How can a small helical protein grip a surface where greasy side chains and exposed backbone lie among acidic groups? That is the problem posed by this site on a pyridoxamine 5'-phosphate oxidase N-terminal domain-containing protein from Alphaproteobacteria. Every structure and outcome here is computed, with a model's score for the interface standing in for any experiment.

The target sequence is: MPSVFGYDVGEVVETPADLRRLYNAPSRFVGNKVIDHIDELAARFIAQTALVFLSTQRPDGQIDVSPRGDPPGFLKVLGPSLLALPDRLGNNRVDAFENIVRNPQVGLICVIPGHRDTLRISGEARLVRDDGLADMLSVSGKAPQTVLLIKVNRLLSHCPKAFVRGGVWSEDKWPDTSEVPTLAEMMRVHGSLSDSIADLEALVSNDGKERLY

The 67-residue starting binder is: GLSRRERLLRRLERFIERLAKYFEERGNNFMAWVFRLNFKIFIENGPSSSSVENYMKLAKRLARAYQ

The two are predicted to dock like this:
Amino acid sequence: MPSVFGYDVGEVVETPADLRRLYNAPSRFVGNKVIDHIDELAARFIAQTALVFLSTQRPDGQIDVSPRGDPPGFLKVLGPSLLALPDRLGNNRVDAFENIVRNPQVGLICVIPGHRDTLRISGEARLVRDDGLADMLSVSGKAPQTVLLIKVNRLLSHCPKAFVRGGVWSEDKWPDTSEVPTLAEMMRVHGSLSDSIADLEALVSNDGKERLY
Amino acid sequence: GLSRRERLLRRLERFIERLAKYFEERGNNFMAWVFRLNFKIFIENGPSSSSVENYMKLAKRLARAYQ
């Protein structure tokens, strides 16, 4: 039995030929759904997008993924190959920007709350400063310091059954979260902090209320 | 009378519409749509006078890129 990450398994699927033996021939229509630009249909989807998962690559080759969220239409279409994504006050933005400065390749998943389908984009990003873009992307009078300009290379609409199976938009399927560790608990344990949970909870609460923009 | 902000917004609106028509007349309906949509979202956010001036400069640069 081959070993994978320390586990003995029955078989490793190693080649595209191995993969094709396990699955029916892929539909040519999947490849034909991929376009290399933003058309009117994609632009209409992007105009309603309120959540984006941004993928970047670290210097060691590992992939980072982080969320970006704003009122619908925050991801701006500037042309048939060009998007603008605002920087917002908050969490781990510096790591993503460090990745992008070194490697401009990015992936996006665009999500419309309550909508089953997603839009997936592959492209190249550059971090810029520009007063006009910053003002265009302002929320509540707060302009971003920087903007990600994203050149679109590949764009694909996709209906991932994951939202259906996970019950993401169905409140009656949401789990009881009472046993889910809080961010404060995870910060304390993972960061080896001596702060009390109550103090960490107060910090997290204030950040979410006072520093969205 | 109109405030300075209101006069700037009217000027910007006329400029955006001229750009949109420029692209429509040349068969570039996509860019016409882009200019109109971005302007609509921009004014809904209640921009200041300085933001309106900066937006005008951005629109000129963006239009030049697709002419």
């Amino acid at each position: 039995m081959p070993s994978v990450f320390g586990y003995d398994v029955g078989e490793v699927v190693e080649t595209p030929a191995d993969l094709r033996r396990l699955y029916n021939a892929p539909s040519r229509f999947v490849g034909n759904k991929v376009i290399d630009h933003i058309d009117e249909l994609a632009a209409r989807f992007i105009a309603q997008t309120a959540l984006v998962f941004l993928s970047t690559q670290r210097p060691d080759g590992q992939i980072d993924v982080s969320p970006r969220g704003d009122p619908p239409g925050f991801l701006k279409v500037l042309g048939p190959s060009l998007l603008a994504l605002p920087d917002r006050l908050g969490n781990n933005r510096v790591d993503a920007f460090e990745n992008i400065v070194r490697n401009p390749q990015v992936g996006l998943i665009c999500v419309i709350p309550g909508h089953r389908d997603t839009l997936r984009i592959s492209g190249e990003a550059r971090l810029v400063r520009d007063d006009g873009l910053a003002d265009m992307l302002s929320v509540s009078g707060k302009a971003p310091q920087t903007v990600l300009l994203i050149k679109v290379n590949r764009l694909l609409s996709h209906c991932p059954k994951a939202f259906v199976r996970g019950g993401v938009w169905s409140e009656d399927k949401w789990p009881d979260t009472s046993e889910v560790p809080t961010l404060a608990e995870m910060m304390r344990v993972h960061g080896s902090l001596s702060d009390s949970i109550a103090d960490l909870e107060a910090l997290v609460s204030n950040d979410g209320k006072e520093r969205l923009y | 009378g109109l405030s300075r902000r209101e006069r700037l917004l009217r000027r910007l609106e006329r400029f955006i519409e001229r750009l949109a028509k420029y692209f429509e007349e040349r068969g570039n309906n996509f860019m016409a749509w882009v200019f109109r949509l971005n302007f609509k979202i921009f004014i809904e956010n209640g921009p200041s006078s300085s933001s309106v001036e900066n937006y005008m400069k951005l629109a000129k640069r963006l239009a030049r890129a697709y002419q």

The binder meets the target with its second and third helices. Each variant is built on the working design, the best so far, and compared with it. Substitutions are always in the binder, and target residues are identified as such.

What do F30E, L37I and S51E do to the starting design? They are predicted to diminish binding. In the second helix, F30 lies against target I38, D39, E40, A43, V77, G79 and P80, whereas E30 reaches only P80. E51 loses serine's contact with target D135, I37 settles against target A43, and the binder shifts. Losing a broad ring and adding acids near acids are both plausible costs.

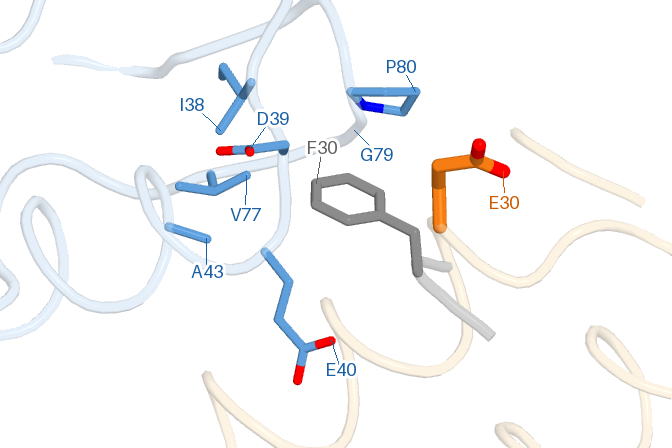
F30E beside target I38, D39, E40, A43, V77, G79 and P80, with the old side chain gray, the new one orange and target residues blue. These views use one predicted model apiece and draw its polar contacts as dashes; only those that persist from model to model count as bonds in the text.

How do R11Q, N45E and Y55F fare? Predicted affinity is about unchanged. Position 11 makes no lasting target contact, and E45 only brushes the target's S138–S140 loop. F55 rests on target M136 as tyrosine does, suggesting that the ring supplies this contact.

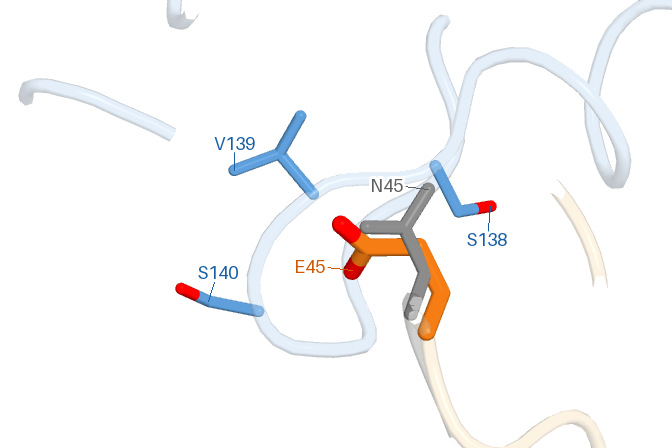
N45E beside target S138, V139 and S140.

What follows from N45F, N54V and L62M? Predicted affinity falls sharply, and the model cannot place the binder reliably. In the working design's third helix, N54 touches target D131 and hydrogen-bonds to D135, while L62 sits on target L78. Valine cannot form that bond, though any of the substitutions could be responsible.

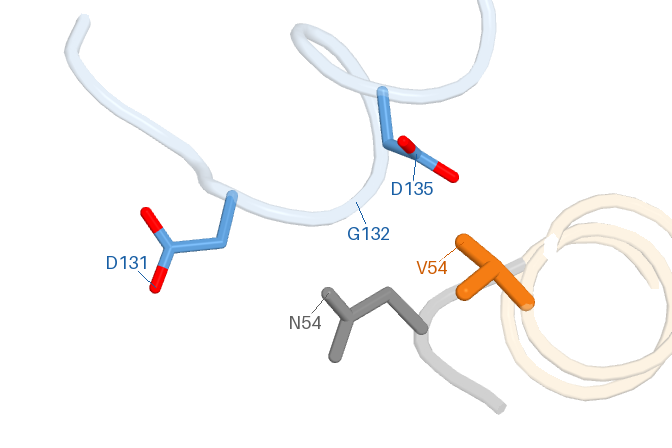
N54V beside target D131, G132 and D135.

And if the substitutions are F42I and L62E? This variant is far inferior by the score, with no dependable binding mode. F42 normally covers target M136. Isoleucine offers less surface there, and glutamate puts a charge against target L78, so both may weaken nonpolar packing.

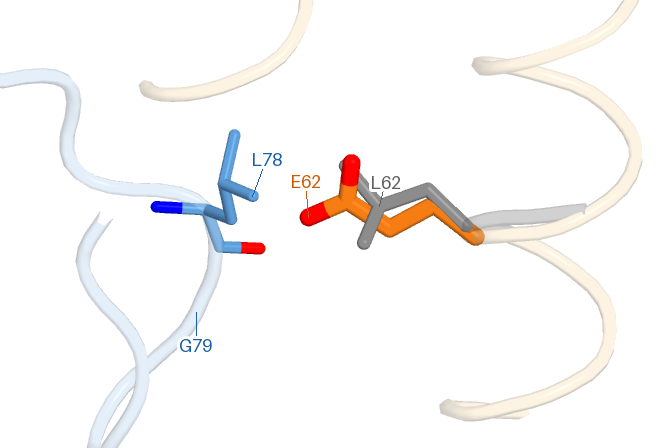
L62E overlaid on the earlier pose, with target L78 and G79.

What about W33R, N45E and S51A? They are predicted to boost binding, and this becomes the working design. In the second helix, R33 trades tryptophan's contact with target A43 for a salt bridge to target E40. E45 now hydrogen-bonds to the backbone of target S140, and A51 keeps the contact with target D135. The new polar links may explain the gain, although N45E has already appeared in a neutral variant and no substitution is isolated.

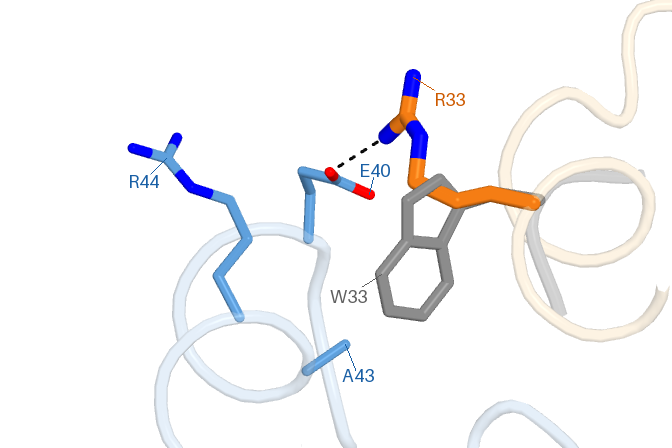
W33R beside target E40, A43 and R44.

Where do F30W, R33K and E45D lead? Predicted affinity drops steeply, leaving the binder's position uncertain. Each preserves chemical class but alters size. Tryptophan may crowd the F30 site, while the shorter lysine and aspartate may struggle to reach target E40 and S140.

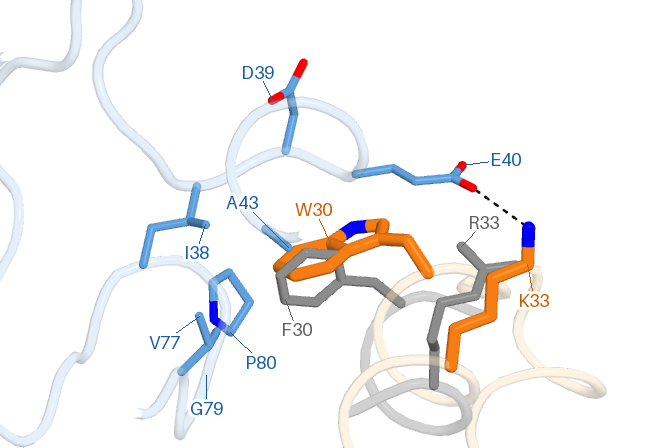
F30W and R33K beside target I38, D39, E40, A43, V77, G79 and P80.

How does the pair N54M and L62Y compare? It is much inferior by the score, and no credible complex emerges. Methionine lacks the amide that bonds to target D135, and tyrosine may be too bulky against target L78.

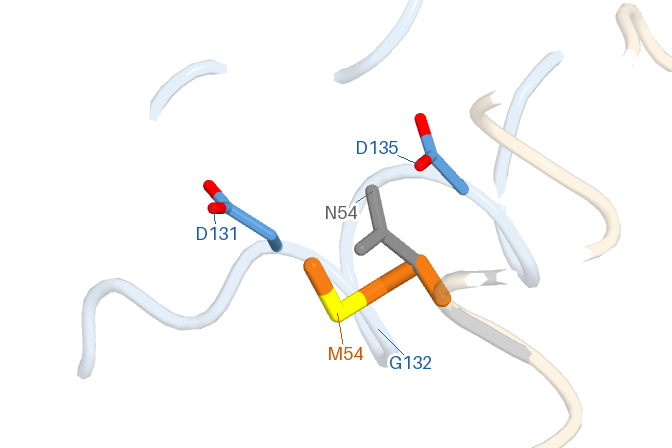
N54M overlaid on the earlier pose, with target D131, G132 and D135.

What is the effect of N38L, I41E and N54D? They are predicted to diminish binding greatly, with no settled placement. N38 hydrogen-bonds to the backbone of target V77 and touches M136, and leucine cannot supply that bond. D54 would bring an acid to target D131 and D135. I41 only grazes target G73 and K76, so its part is harder to judge.

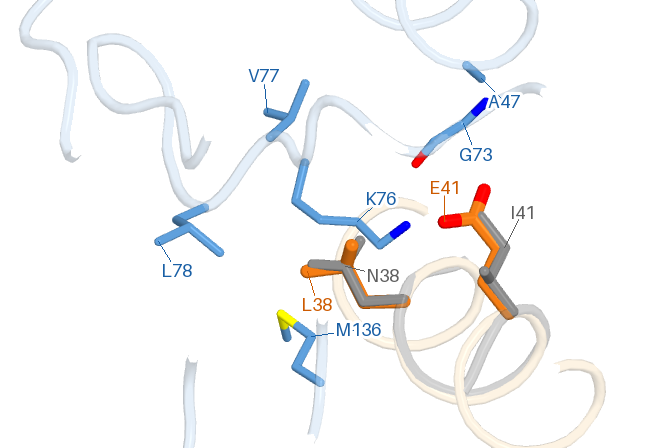
N38L and I41E overlaid on the earlier pose, with target A47, G73, K76, V77, L78 and M136.

Do L2G and Y66N change the prediction? The score hardly moves. Position 2 has no stable target contact. Near the binder's end, Y66 lies on target G79 and P80, whereas N66 hydrogen-bonds to the backbone of target L78. V34 also loses touch with that leucine, so the gains and losses may cancel.

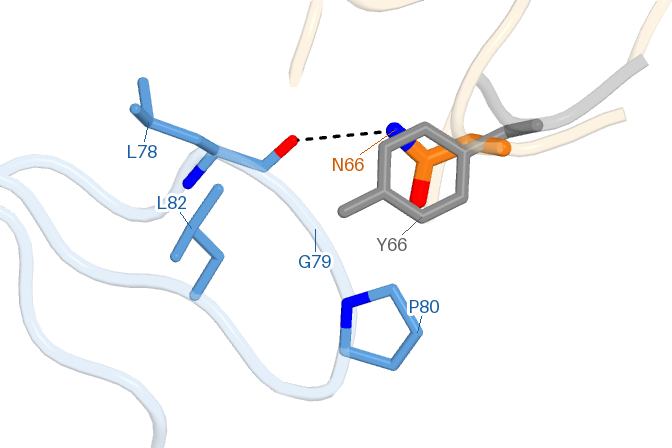
Y66N beside target L78, G79, P80 and L82.

What if Y66N comes with L8A and G46R? Predicted affinity stays about level. Neither position 8, in the first helix, nor position 46, in a loop, engages the target. N66 again bonds to target L78 while V34 loses it, and the working design keeps its tyrosine.

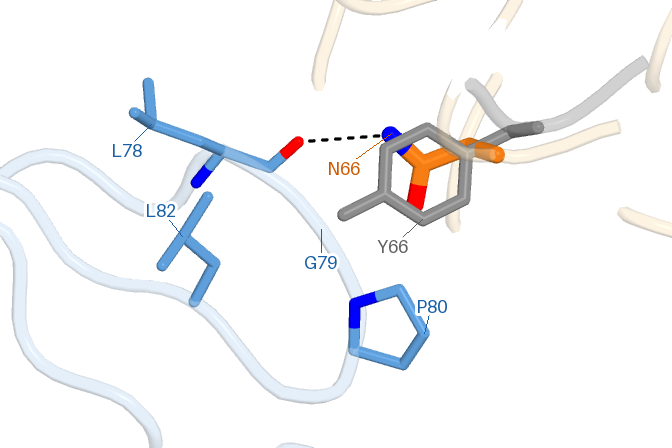
Y66N with target L78, G79, P80 and L82.

What comes of F42L, L58R and L62A? Predicted affinity falls a long way, and the docking becomes unreliable. L58 normally nestles against target G132, L133 and M136. Arginine would bring charge into that nonpolar patch, while the smaller residues at 42 and 62 probably leave target M136 and L78 less covered.

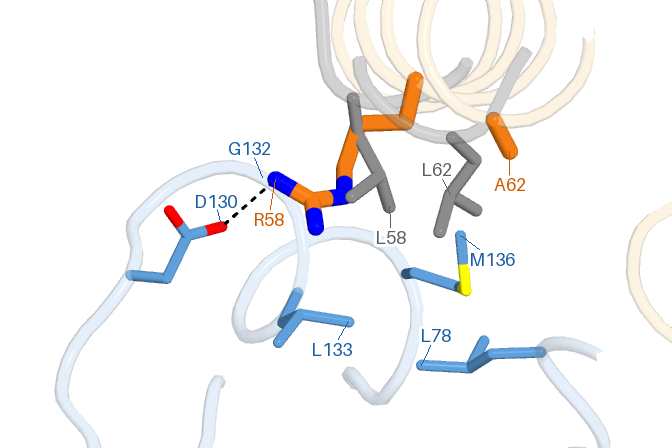
L58R and L62A beside target L78, D130, G132, L133 and M136.

How do E44K and Y55F perform? The variant is inferior by the score. Position 44 holds no target contact before or after, and F55 still meets target M136. The contacts do not explain this loss, and Y55F has also appeared in a neutral variant.

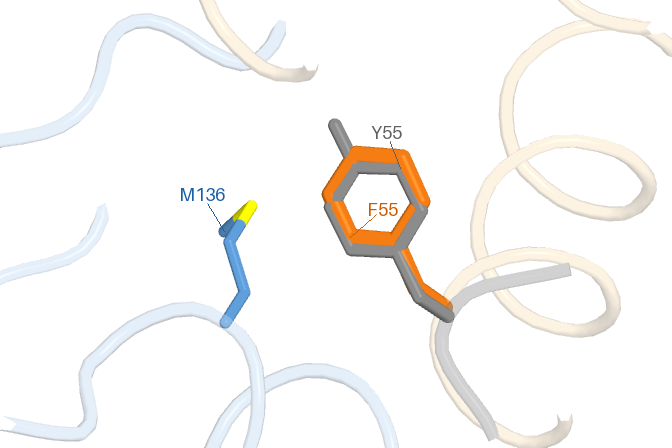
Y55F beside target M136.

What happens with R33Y, V34D and L62V? They are predicted to diminish binding severely, and the model finds no convincing arrangement. Tyrosine cannot make the salt bridge to target E40. Aspartate puts charge where V34 meets target V77 and L78, and valine at 62 has less reach toward L78. Any of these could contribute.

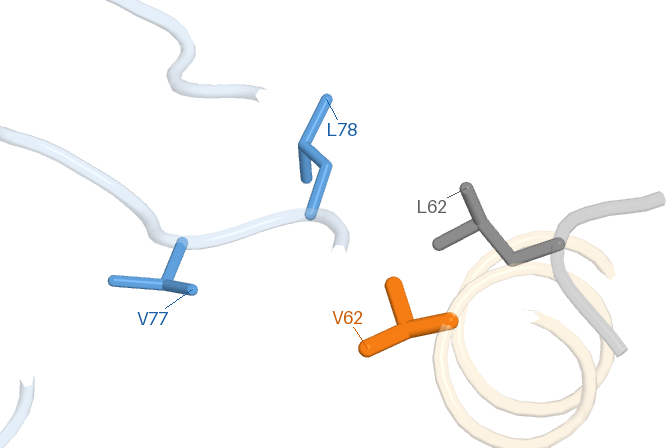
L62V beside target V77 and L78.

How does the design respond to V34Q, E45K and Y66F? Predicted affinity falls. Q34 retains target V77 but loses L78, and F42 leaves target M136. K45 exchanges the bond to target S140 for one to the S138 backbone, but lies near target K76, where like charges may repel. F66 keeps target G79 and P80 and adds L82, so it seems the least likely cause.

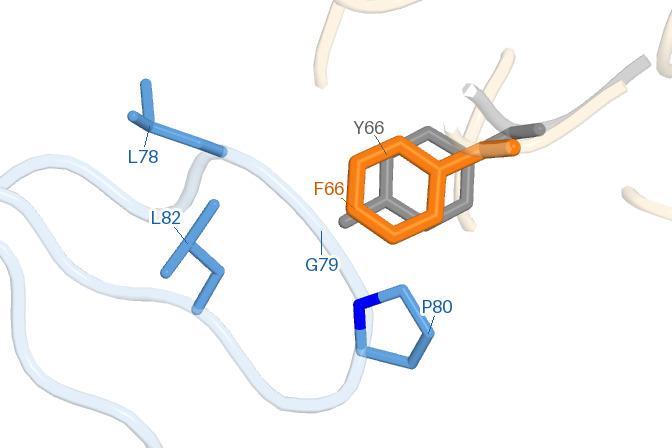
Y66F beside target L78, G79, P80 and L82.

What do I41M and Y66N bring? This variant is superior by the score and becomes the working design. Where isoleucine only skims target G73 and K76, the longer, flexible M41 lies against G73. N66 gives up ring packing for its bond to the backbone of target L78. Since both earlier Y66N variants are neutral, M41 is the likelier source of the gain, though it is never tested alone.

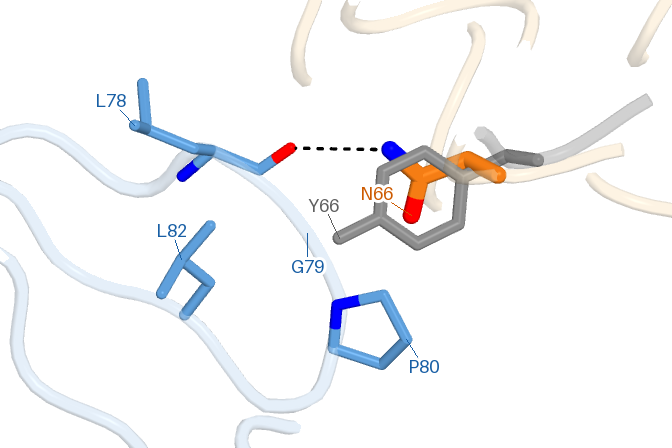
Y66N among target L78, G79, P80 and L82.

What is predicted for M41S, F42M and E45L? Affinity falls heavily in the model. S41 scarcely reaches target G73, M42 leaves target M136, and L45 swaps the bond to target S140 for contact with P71 and V139. Farther along the helix, F30 loses target A43 and V77, and R33 approaches the like charge of target R44. The disturbance appears to spread well beyond the substituted positions.

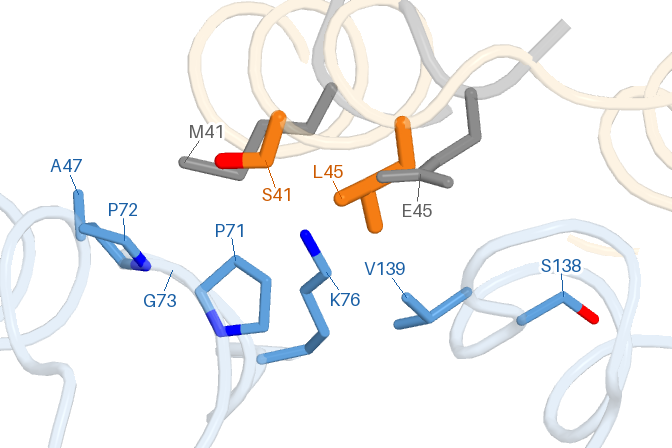
E45L and M41S beside target A47, P71, P72, G73, K76, S138 and V139.

How do S50K, N54D and R61K turn out? They are predicted to diminish binding. K50 makes only glancing contact with target D131 and D135, and K61 preserves the salt bridge to target D130. D54 loses the hydrogen bond and sits close to both D131 and D135, making repulsion the likeliest explanation.

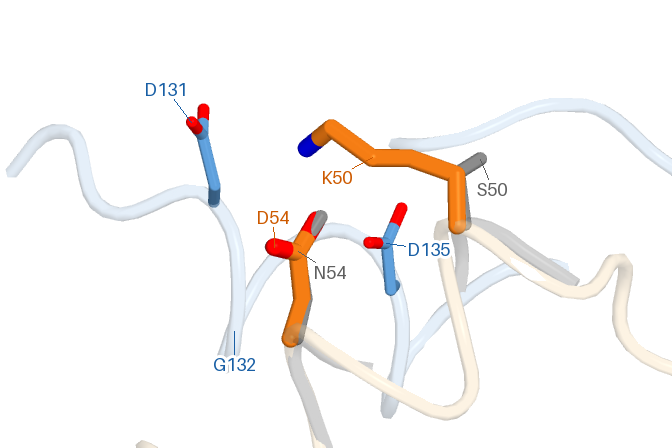
N54D and S50K beside target D131, G132 and D135.

What results from E45D, Y55K and L58F? The variant is far inferior by the score, without a trustworthy bound position. Aspartate may fall short of target S140, lysine removes a ring from target M136, and phenylalanine may crowd target G132 and L133.

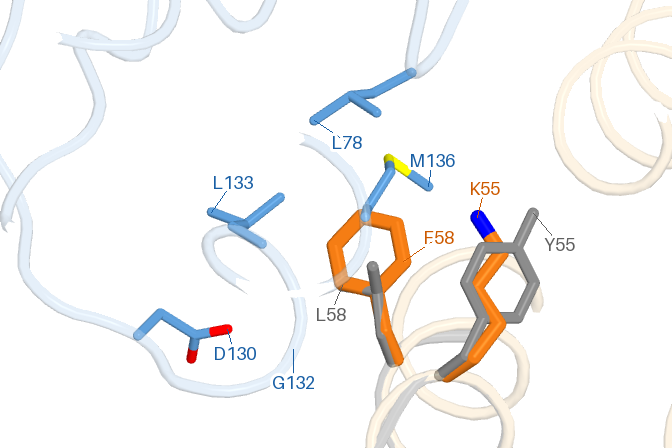
L58F and Y55K overlaid on the earlier pose, with target L78, D130, G132, L133 and M136.

The best design overall carries W33R, I41M, N45E, S51A and Y66N. It is far superior to the start by the score, and its interface is modelled with confidence.

Its sequence is: GLSRRERLLRRLERFIERLAKYFEERGNNFMARVFRLNFKMFIEEGPSSSAVENYMKLAKRLARANQ

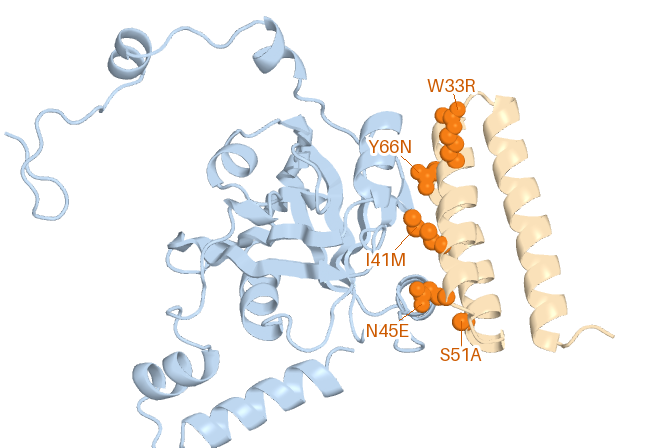
The final complex, with the target pale blue, the binder pale orange and side chains that differ from the start as orange spheres.

What, then, does this target want? The predictions favor a nonpolar core: binder F30 across the patch around target A43 and V77, V34 on target V77, F42 and an aromatic residue at 55 on target M136, L58 against target G132 and L133, and L62 on target L78. Every variant altering 42, 58 or 62 is predicted to bind far more weakly, although each carries other substitutions too.

Around that core, the predictions favor R33 for target E40, a positive charge at 61 for target D130, and a neutral amide at 54 for target D135, with a small residue at 51. N38, E45 and N66 bond to target backbone, though tyrosine also serves at 66, and M41 reaches target G73. The models argue against acids facing target D131 and D135, a positive charge at 45 near target K76, and charging or resizing the core side chains.